# Minibinder variants against FAD assembly factor SdhE

The target was FAD assembly factor SdhE from Alphaproteobacteria.

Target sequence: MVRDHGVAQALTPLYIRPHMTIDHDSRLRRLRFRAWHRGFREADLILGPFADTHGPNLTPEQFDTLETLLEQSDREIYAWIVGQEPTPAKFETDVMAMIRTFRFQAHASRPAGDGA

Starting binder sequence: SQTREEEIKESRYRVRELKKVHEKTMREYHQEKRELAEYARKHGGEAKGKDIIAEKRGALDEMLKALKMLKNFIQEIEEWIAREE

Structure prediction before any mutation:
């Protein structure tokens, strides 16, 4: 089953919502569930708050990218965000840049001694 | 439809899981807060100690803000379930 309902509607979510497509709301809830379930581990407090803040306004391509990113392990996502490992080309996107900006660098200095 | 009913059931399950995450993280928050209070008693009179205390207090504040966002999200879903049942 191939659904293409997300292209136009996700480009202007507030304009088209509220109840224009049940699938979009369901996908957003599931995305937020996944982000929050892991947001307090090594990725700390980034992914849940990010999904809540930016999820509703992502373009269809950005949303698909974030969904795929959240399938990766917490260790990998964290390593890419902070630059400990090279980010795969597939994830070197505007979404990753948004996540890094959202993080506000305090996370990179989070170990008590490093930020000094 | 069946999709709506299944979505409600899935959301109930996932809310229970998020409540566990919230509870665990609240315990961690309180533990870190207690450890910071102990550290402050031992080192709060020194300039380096004051800097460390301020940094860790800021991190605890951010943790608490995220915990409040998660609690609000859980409540959002519970309210959605109540409307859709």

All structures and effects on binding described here came from computation rather than measurement.

## The edges of the site and the face around target Phe33

The first mutant had serine in place of Glu55 and valine in place of Glu62, both on helix 2, and was predicted to favor complex formation far more than the starting binder. Position 55 only grazed target Arg110, before and after. Glu62 had rested against target Phe104, whereas Val62 brushed target Ala106 in a repositioned binder. Shedding a charge beside a nonpolar surface may have helped, though such light contacts hardly explain so large a gain. Both mutations were kept.

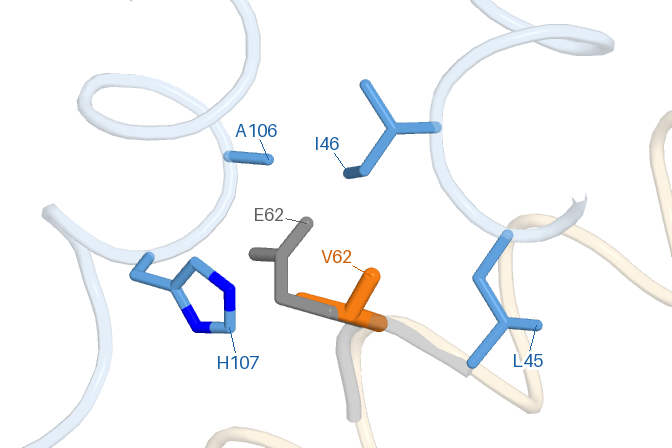
Valine (orange) in place of Glu62 (gray) near target Leu45, Ile46, Ala106 and His107 (blue), with the old binder overlaid on the new pose. In every panel, a dashed line is a polar contact in that particular model; only those that persist from model to model count as bonds in the text.

The binder with arginine in place of both Leu18 and Ser55 was expected to bind less avidly than the best design so far. On helix 1, Leu18 had lain against target Phe33, Trp36 and His37. Arg18 kept these neighbors and hydrogen-bonded to the Phe33 backbone, while Arg55 skimmed target Arg110 and Asp114. The binder moved, perhaps because a charge was costly to bury among those rings. Neither mutation was kept.

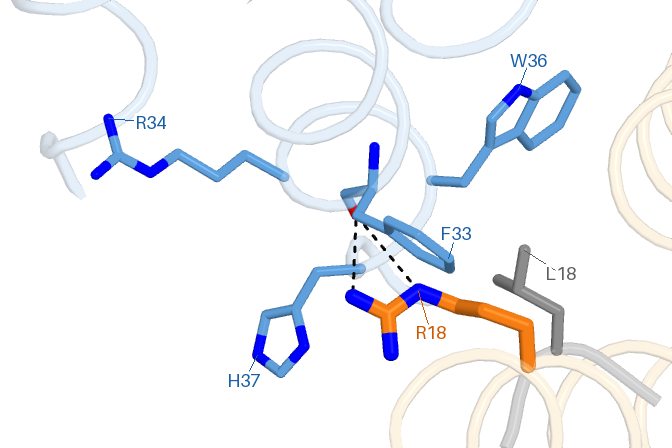
Arginine in place of Leu18, beside target Phe33, Trp36 and His37.

Asparagine in place of Glu7, with methionine in place of Ile77, underperformed the best design so far in the predictions. Early in helix 1, Glu7 had hydrogen-bonded to target Ser26 and formed a salt bridge with target Arg29; the shorter, neutral Asn7 scarcely reached Ser26. On helix 2, Met77 met target Arg29 and Phe33 as isoleucine had, although the binder shifted. Lost polar contacts or methionine's greater flexibility could have been responsible, and both mutations were dropped.

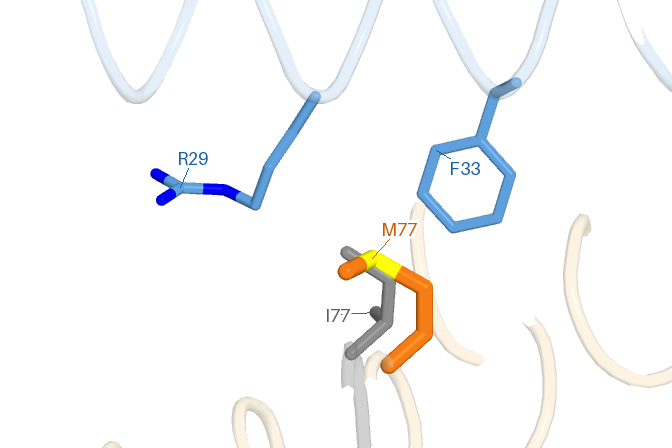
Methionine in place of Ile77, beside target Arg29 and Phe33.

With tyrosine in place of Met69 and tryptophan in place of Ile77, the design ended up a weaker predicted binder. Both helix 2 positions kept their target partners: Trp36 and Pro49 for Tyr69, Arg29 and Phe33 for Trp77. On helix 1, however, Ser11 and Val15 left target Phe33, while Glu17 and Val21 reached target His37. The larger rings may have altered how the helices sat on the target. The pair was set aside.

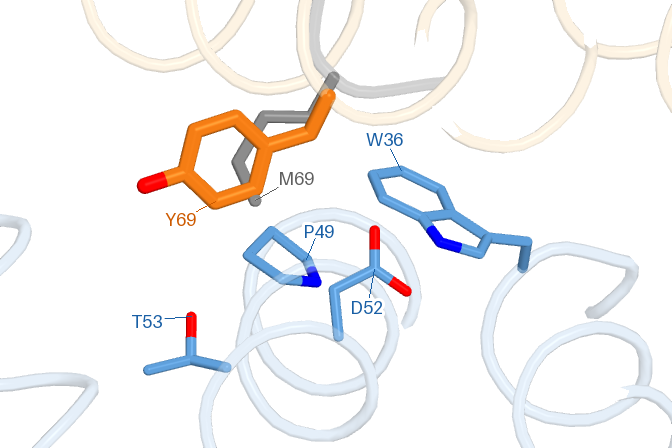
Tyrosine in place of Met69, near target Trp36, Pro49 and Asp52.

Isoleucine in place of Met63 and glutamine in place of Ala66 were modelled as a probable impairment. In the middle of helix 2, Met63 had leaned on target Leu45, but Ile63 only grazed target Arg41. Gln66 reached further than alanine, contacting target Leu45 and Pro49 and hydrogen-bonding to the Leu45 backbone. That bond may not have repaid the burial of a polar group or the loss of methionine's contact. Neither was retained.

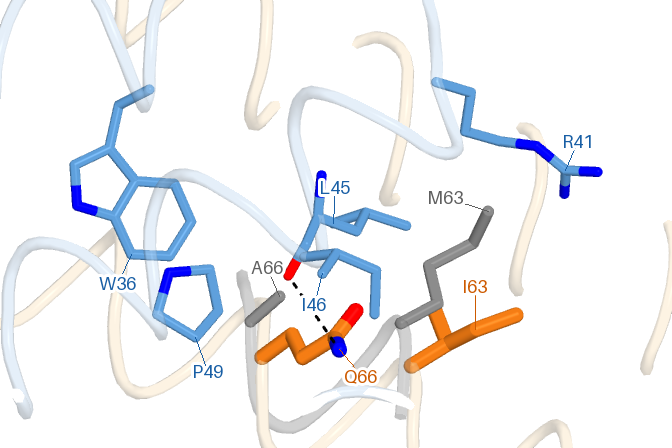
Glutamine in place of Ala66 and isoleucine in place of Met63, near target Trp36, Arg41, Leu45 and Pro49.

Relative to the best design so far, methionine in place of Gln2 and phenylalanine in place of Arg14 seemed to favor complex formation in the model. Met2, in the N-terminal loop, merely brushed target Arg30. On helix 1, Arg14 had contacted only target Phe33, whereas Phe14 also lay against target Arg29 and Arg30. Binder Tyr13 and Glu17 took over from Ser11 and Val15 at target Phe33, and Glu10 gained a salt bridge to target Arg30. A neutral ring plausibly suited this arginine-rich patch better than another positive charge. Both mutations were carried forward.

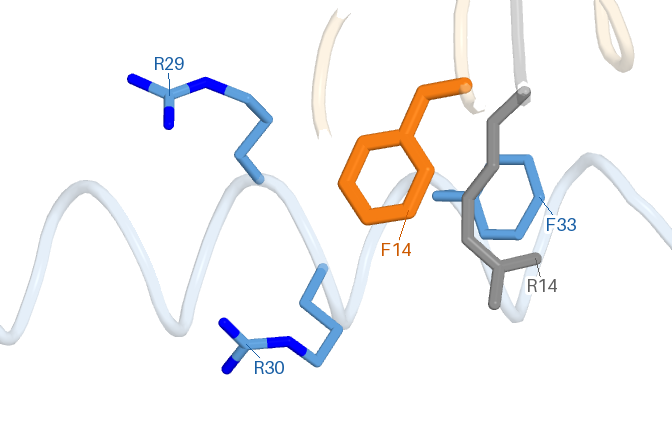
Phenylalanine in place of Arg14, beside target Arg29, Arg30 and Phe33.

## The aromatic center and target Arg32

The mutant with tryptophan in place of Leu18 and asparagine in place of Lys65 was expected to bind far less avidly than the best design so far. Position 65 made no lasting contact in either form. Trp18 added target His37 to leucine's partners, Phe33 and Trp36, but the binder moved: Tyr13 left target Phe33, Phe14 left target Arg29, and Glu17 lost its hydrogen bond to target His37. The bulky indole probably displaced helix 1. The mutant was discarded.

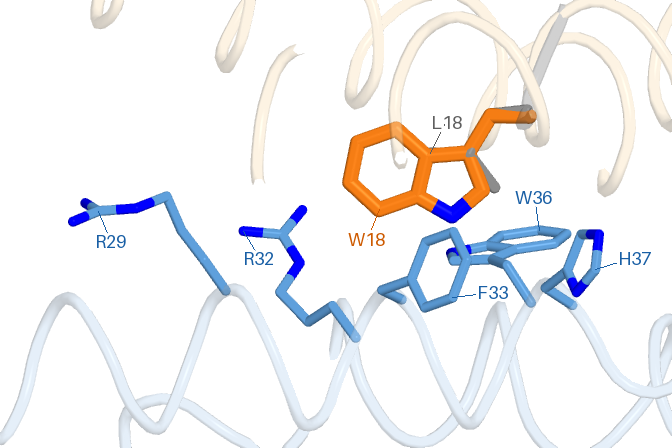
Tryptophan in place of Leu18, near target Phe33, Trp36 and His37.

Proline in place of Phe14, with leucine in place of Phe73, fell far short of the best design so far in the predictions. Pro14 held target Phe33 but lost Arg29 and Arg30, while Leu73, on helix 2, held target Arg32 and Trp36 but lost Arg29 and Phe33. In the altered pose, Glu10's salt bridge broke and Glu7 approached the similarly charged target Asp23. Proline tends to disrupt helices, which may have compounded the loss of both rings. Neither mutation was kept.

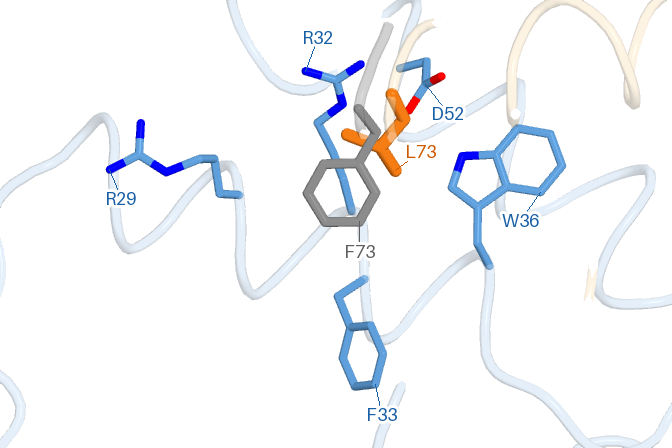
Leucine in place of Phe73, near target Arg29, Arg32, Phe33 and Trp36.

With valine in place of Leu67 and histidine in place of Phe73, predicted binding ended up much like that of the best design so far. Position 67 had no consistent partner either way. His73 stayed against target Arg32 and Trp36 and gave up Arg29 and Phe33, but hydrogen-bonded to target Asp52. That bond may have offset the lost packing. The mutations were not adopted.

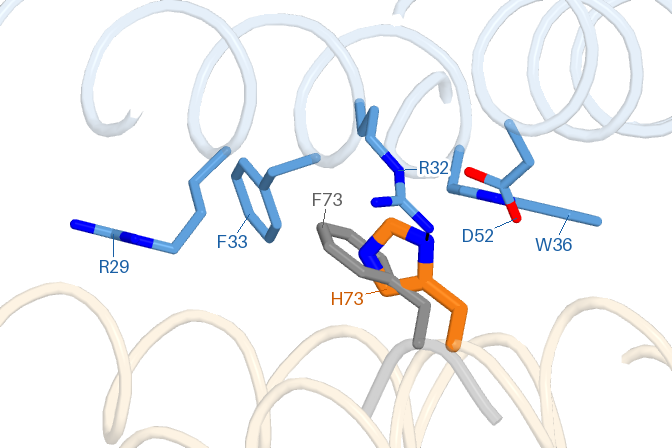
Histidine in place of Phe73, near target Arg32, Trp36 and Asp52.

Isoleucine in place of Met69 and asparagine in place of Glu76 amounted to a large predicted impairment. The branched Ile69 still met target Trp36 and Asp52 but no longer reached Pro49. Further along helix 2, Glu76 had formed a salt bridge with target Arg32, whereas Asn76 found no stable partner. Either loss could have loosened this helix's hold, and both mutations were dropped.

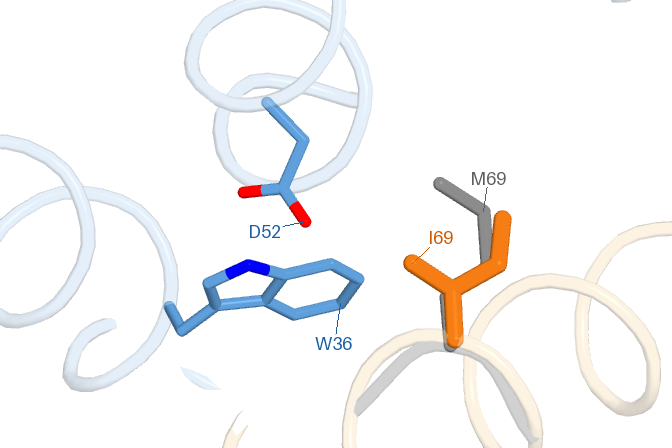
Isoleucine in place of Met69 near target Trp36 and Asp52, with the old binder overlaid on the new pose.

Compared with the best design so far, valine in place of Leu70 and glutamine in place of Glu76 seemed to disfavor the modelled complex. Val70, on helix 2, retained target Trp36 and added Phe40. Gln76 still reached target Arg32, but through a hydrogen bond instead of a salt bridge. This suggested that the charge at position 76 mattered, although valine's poorer helix propensity could also have contributed. Neither was retained.

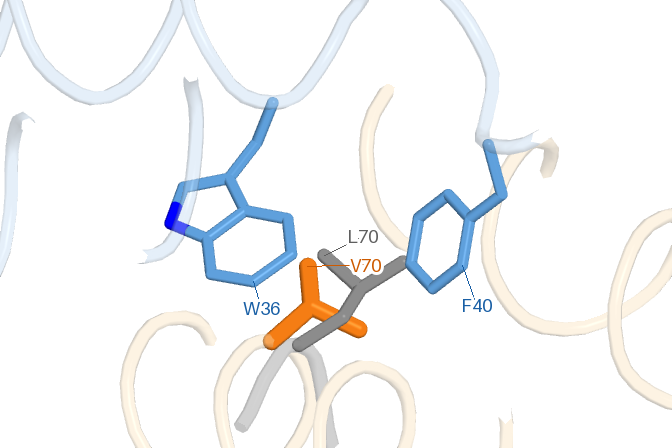
Valine in place of Leu70, beside target Trp36 and Phe40.

## The flanks, from target Ser26 to Pro49

The binder with leucine in place of Glu7 and alanine in place of Arg57 was expected to bind about as avidly as the best design so far. Leu7 exchanged a hydrogen bond to target Ser26 for simple packing there, and binder Ser11 gained a hydrogen bond to target Arg29, perhaps in compensation. Position 57, on helix 2, stayed out of the interface. Neither mutation was adopted.

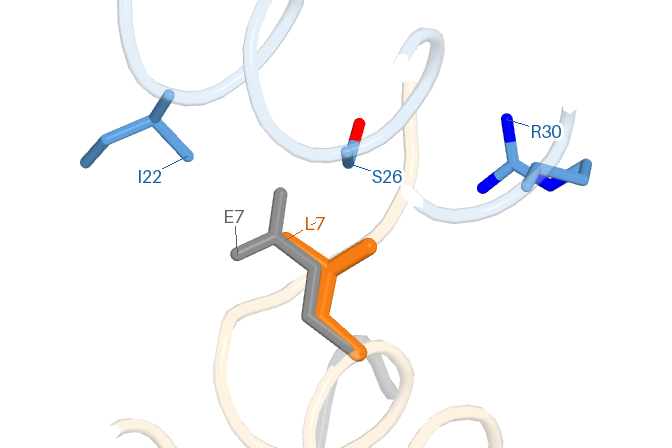
Leucine in place of Glu7 near target Ile22, Ser26 and Arg30, with the old binder overlaid on the new pose.

Leucine in place of Val21, with phenylalanine in place of Trp80, roughly matched the best design so far in the predictions. On helix 1, position 21 traded target His37 for Phe40. Late in helix 2, Phe80 lay against target Arg29 as tryptophan had, so the smaller ring appeared sufficient. Binder Leu18 lost target Trp36, and Met69 lost target Asp52, at no evident net cost. This mutant was not carried forward.

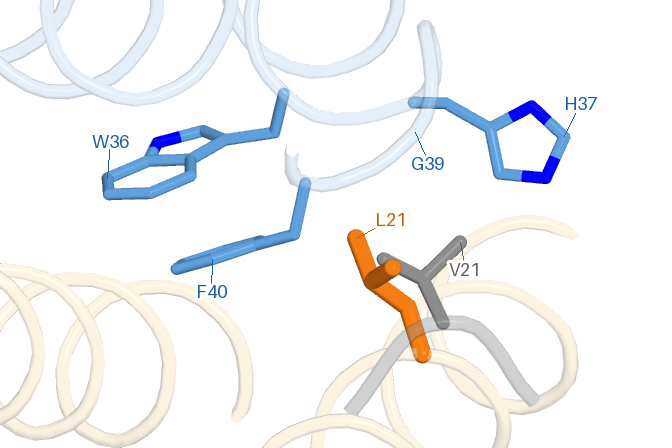
Leucine in place of Val21, near target Trp36, His37 and Phe40.

With phenylalanine in place of Met69 and isoleucine in place of Glu76, the design ended up a far weaker predicted binder. Met69 had contacted target Trp36, Pro49 and Asp52, and Glu76 had paired with target Arg32. The mutant could not be placed reliably on the target, so its contacts were unknown. Isoleucine cannot form a salt bridge, and a rigid ring may have fitted poorly at position 69. Both were rejected.

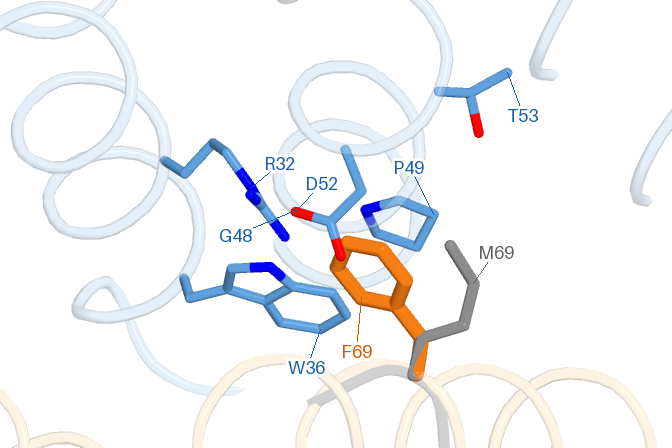
Phenylalanine in place of Met69 near target Trp36, Pro49 and Asp52, with the mutant overlaid on the earlier design's pose.

Isoleucine in place of Leu18 and glutamate in place of Ala66 were computed to be a probable impairment. Ile18 kept target Phe33 but lost Trp36. Ala66 had met only target Trp36, while Glu66 extended to Leu45 and Pro49 as well. The binder shifted, and Phe73 left target Arg29. A carboxylate on this nonpolar patch, or the changed branching at position 18, may have been the cost. Neither was kept.

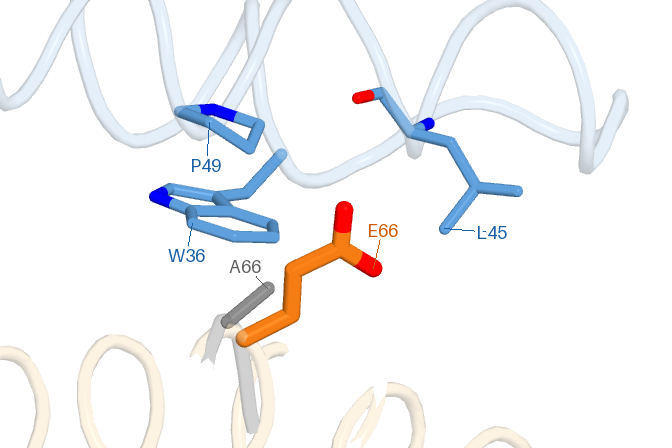
Glutamate in place of Ala66 near target Trp36, Leu45 and Pro49, with the old binder overlaid on the new pose.

## The charged patches at target Asp44 and Arg30

Relative to the best design so far, lysine in place of both Arg57 and Leu70 seemed to leave modelled complex formation about unchanged. Position 57 still had no regular partner. Lys70 remained against target Trp36 and added a salt bridge to target Asp44. Helix 1 rearranged its contacts: Ser11 and Val15 returned to target Phe33 as Tyr13 left it, and Phe14 lost target Arg29 and Arg30. Gains and losses apparently balanced, and the pair was not adopted.

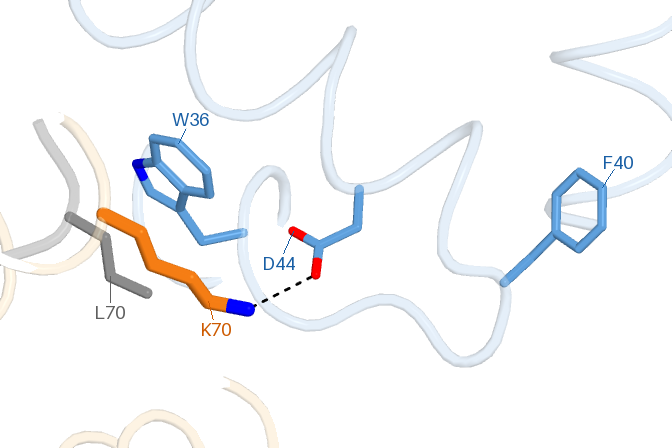
Lysine in place of Leu70, near target Trp36, Phe40 and Asp44.

The binder with tyrosine in place of Thr25 and phenylalanine in place of Trp80 was expected to bind more avidly than the best design so far. On helix 1, Thr25 had only skimmed target Phe40. Tyr25 lay against target Arg41 and Asp44, hydrogen-bonding to Asp44 and to the Arg41 backbone. Phe80 preserved the contact with target Arg29, while Leu18 and Ala66 lost target Trp36. Since Phe80 had earlier appeared in a neutral mutant, tyrosine's reach was the likelier source of the gain, though it was not tested alone. Both mutations were kept.

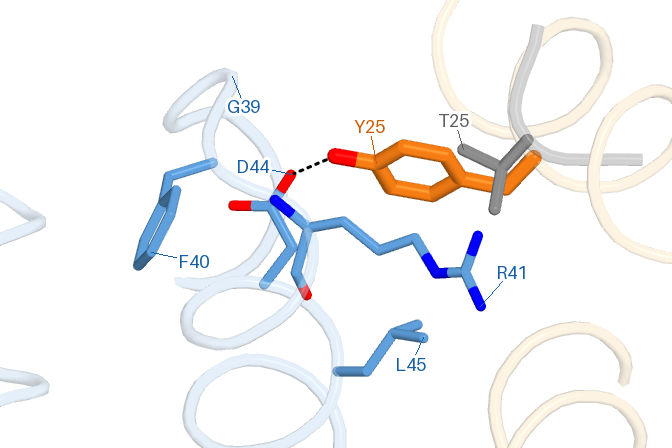
Tyrosine in place of Thr25, near target Phe40, Arg41 and Asp44.

Aspartate in place of Glu10, with methionine in place of Phe14, came out about level with the best design so far in the predictions. The shorter Asp10 lost the salt bridge to target Arg30 and only grazed it. Met14 covered target Arg29, Arg30 and Phe33 as phenylalanine had, suggesting that a long nonpolar chain could stand in for the ring. Neither was adopted.

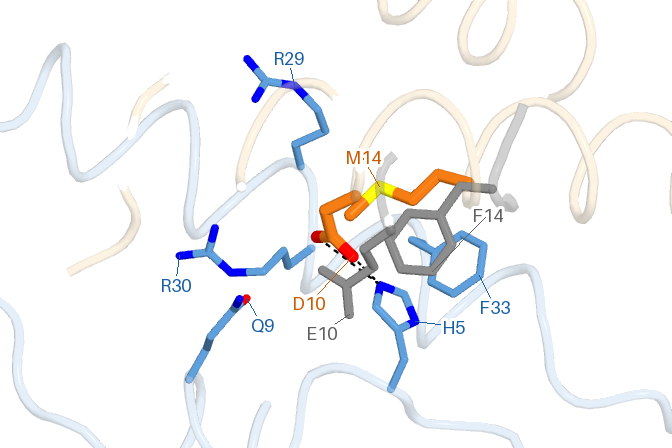
Methionine in place of Phe14 and aspartate in place of Glu10, near target Arg29, Arg30 and Phe33.

## The whole interface

The best design overall carried Met2, Phe14, Tyr25, Ser55, Val62 and Phe80. It was predicted to bind far better than the starting binder, and its interface was modelled with confidence.

Final binder sequence: SMTREEEIKESRYFVRELKKVHEKYMREYHQEKRELAEYARKHGGEAKGKDIIASKRGALDVMLKALKMLKNFIQEIEEFIAREE

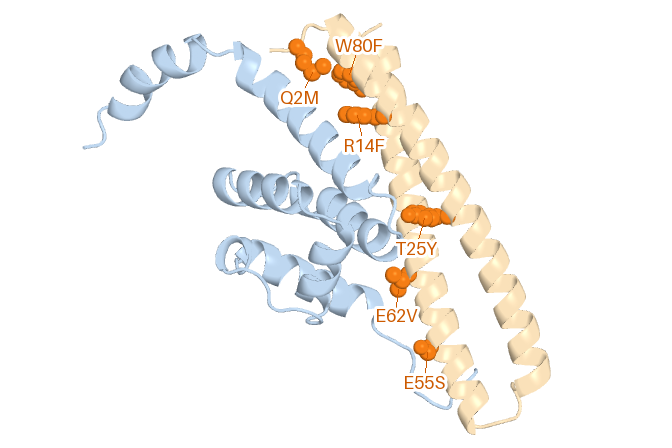
The whole final complex, with the target pale blue, the binder pale orange and side chains that differ from the start as orange spheres.

Mutations came in pairs, so preferences at single positions remained inferences. On helix 1, the predictions favored a sizeable nonpolar residue at position 14, phenylalanine or methionine, covering target Phe33 alongside Tyr13, Glu17 and Leu18. They also favored Tyr25 against target Arg41 and Asp44, with binder Glu28 and Glu32 forming salt bridges to that arginine. On helix 2, they favored Met63 against target Leu45, a small Ala66, a flexible Met69 over target Trp36 and Pro49, a ring at position 73, Glu76 opposite target Arg32, and Ile77 with an aromatic residue at position 80 against target Arg29. Binder positions 7, 10, 21 and 70 tolerated some change.

The predictions went against mutants that removed the charge of Glu76, put proline at position 14, placed a long polar side chain at position 66, or replaced Leu18, Met69 or Ile77, even when the new residue touched more of the target.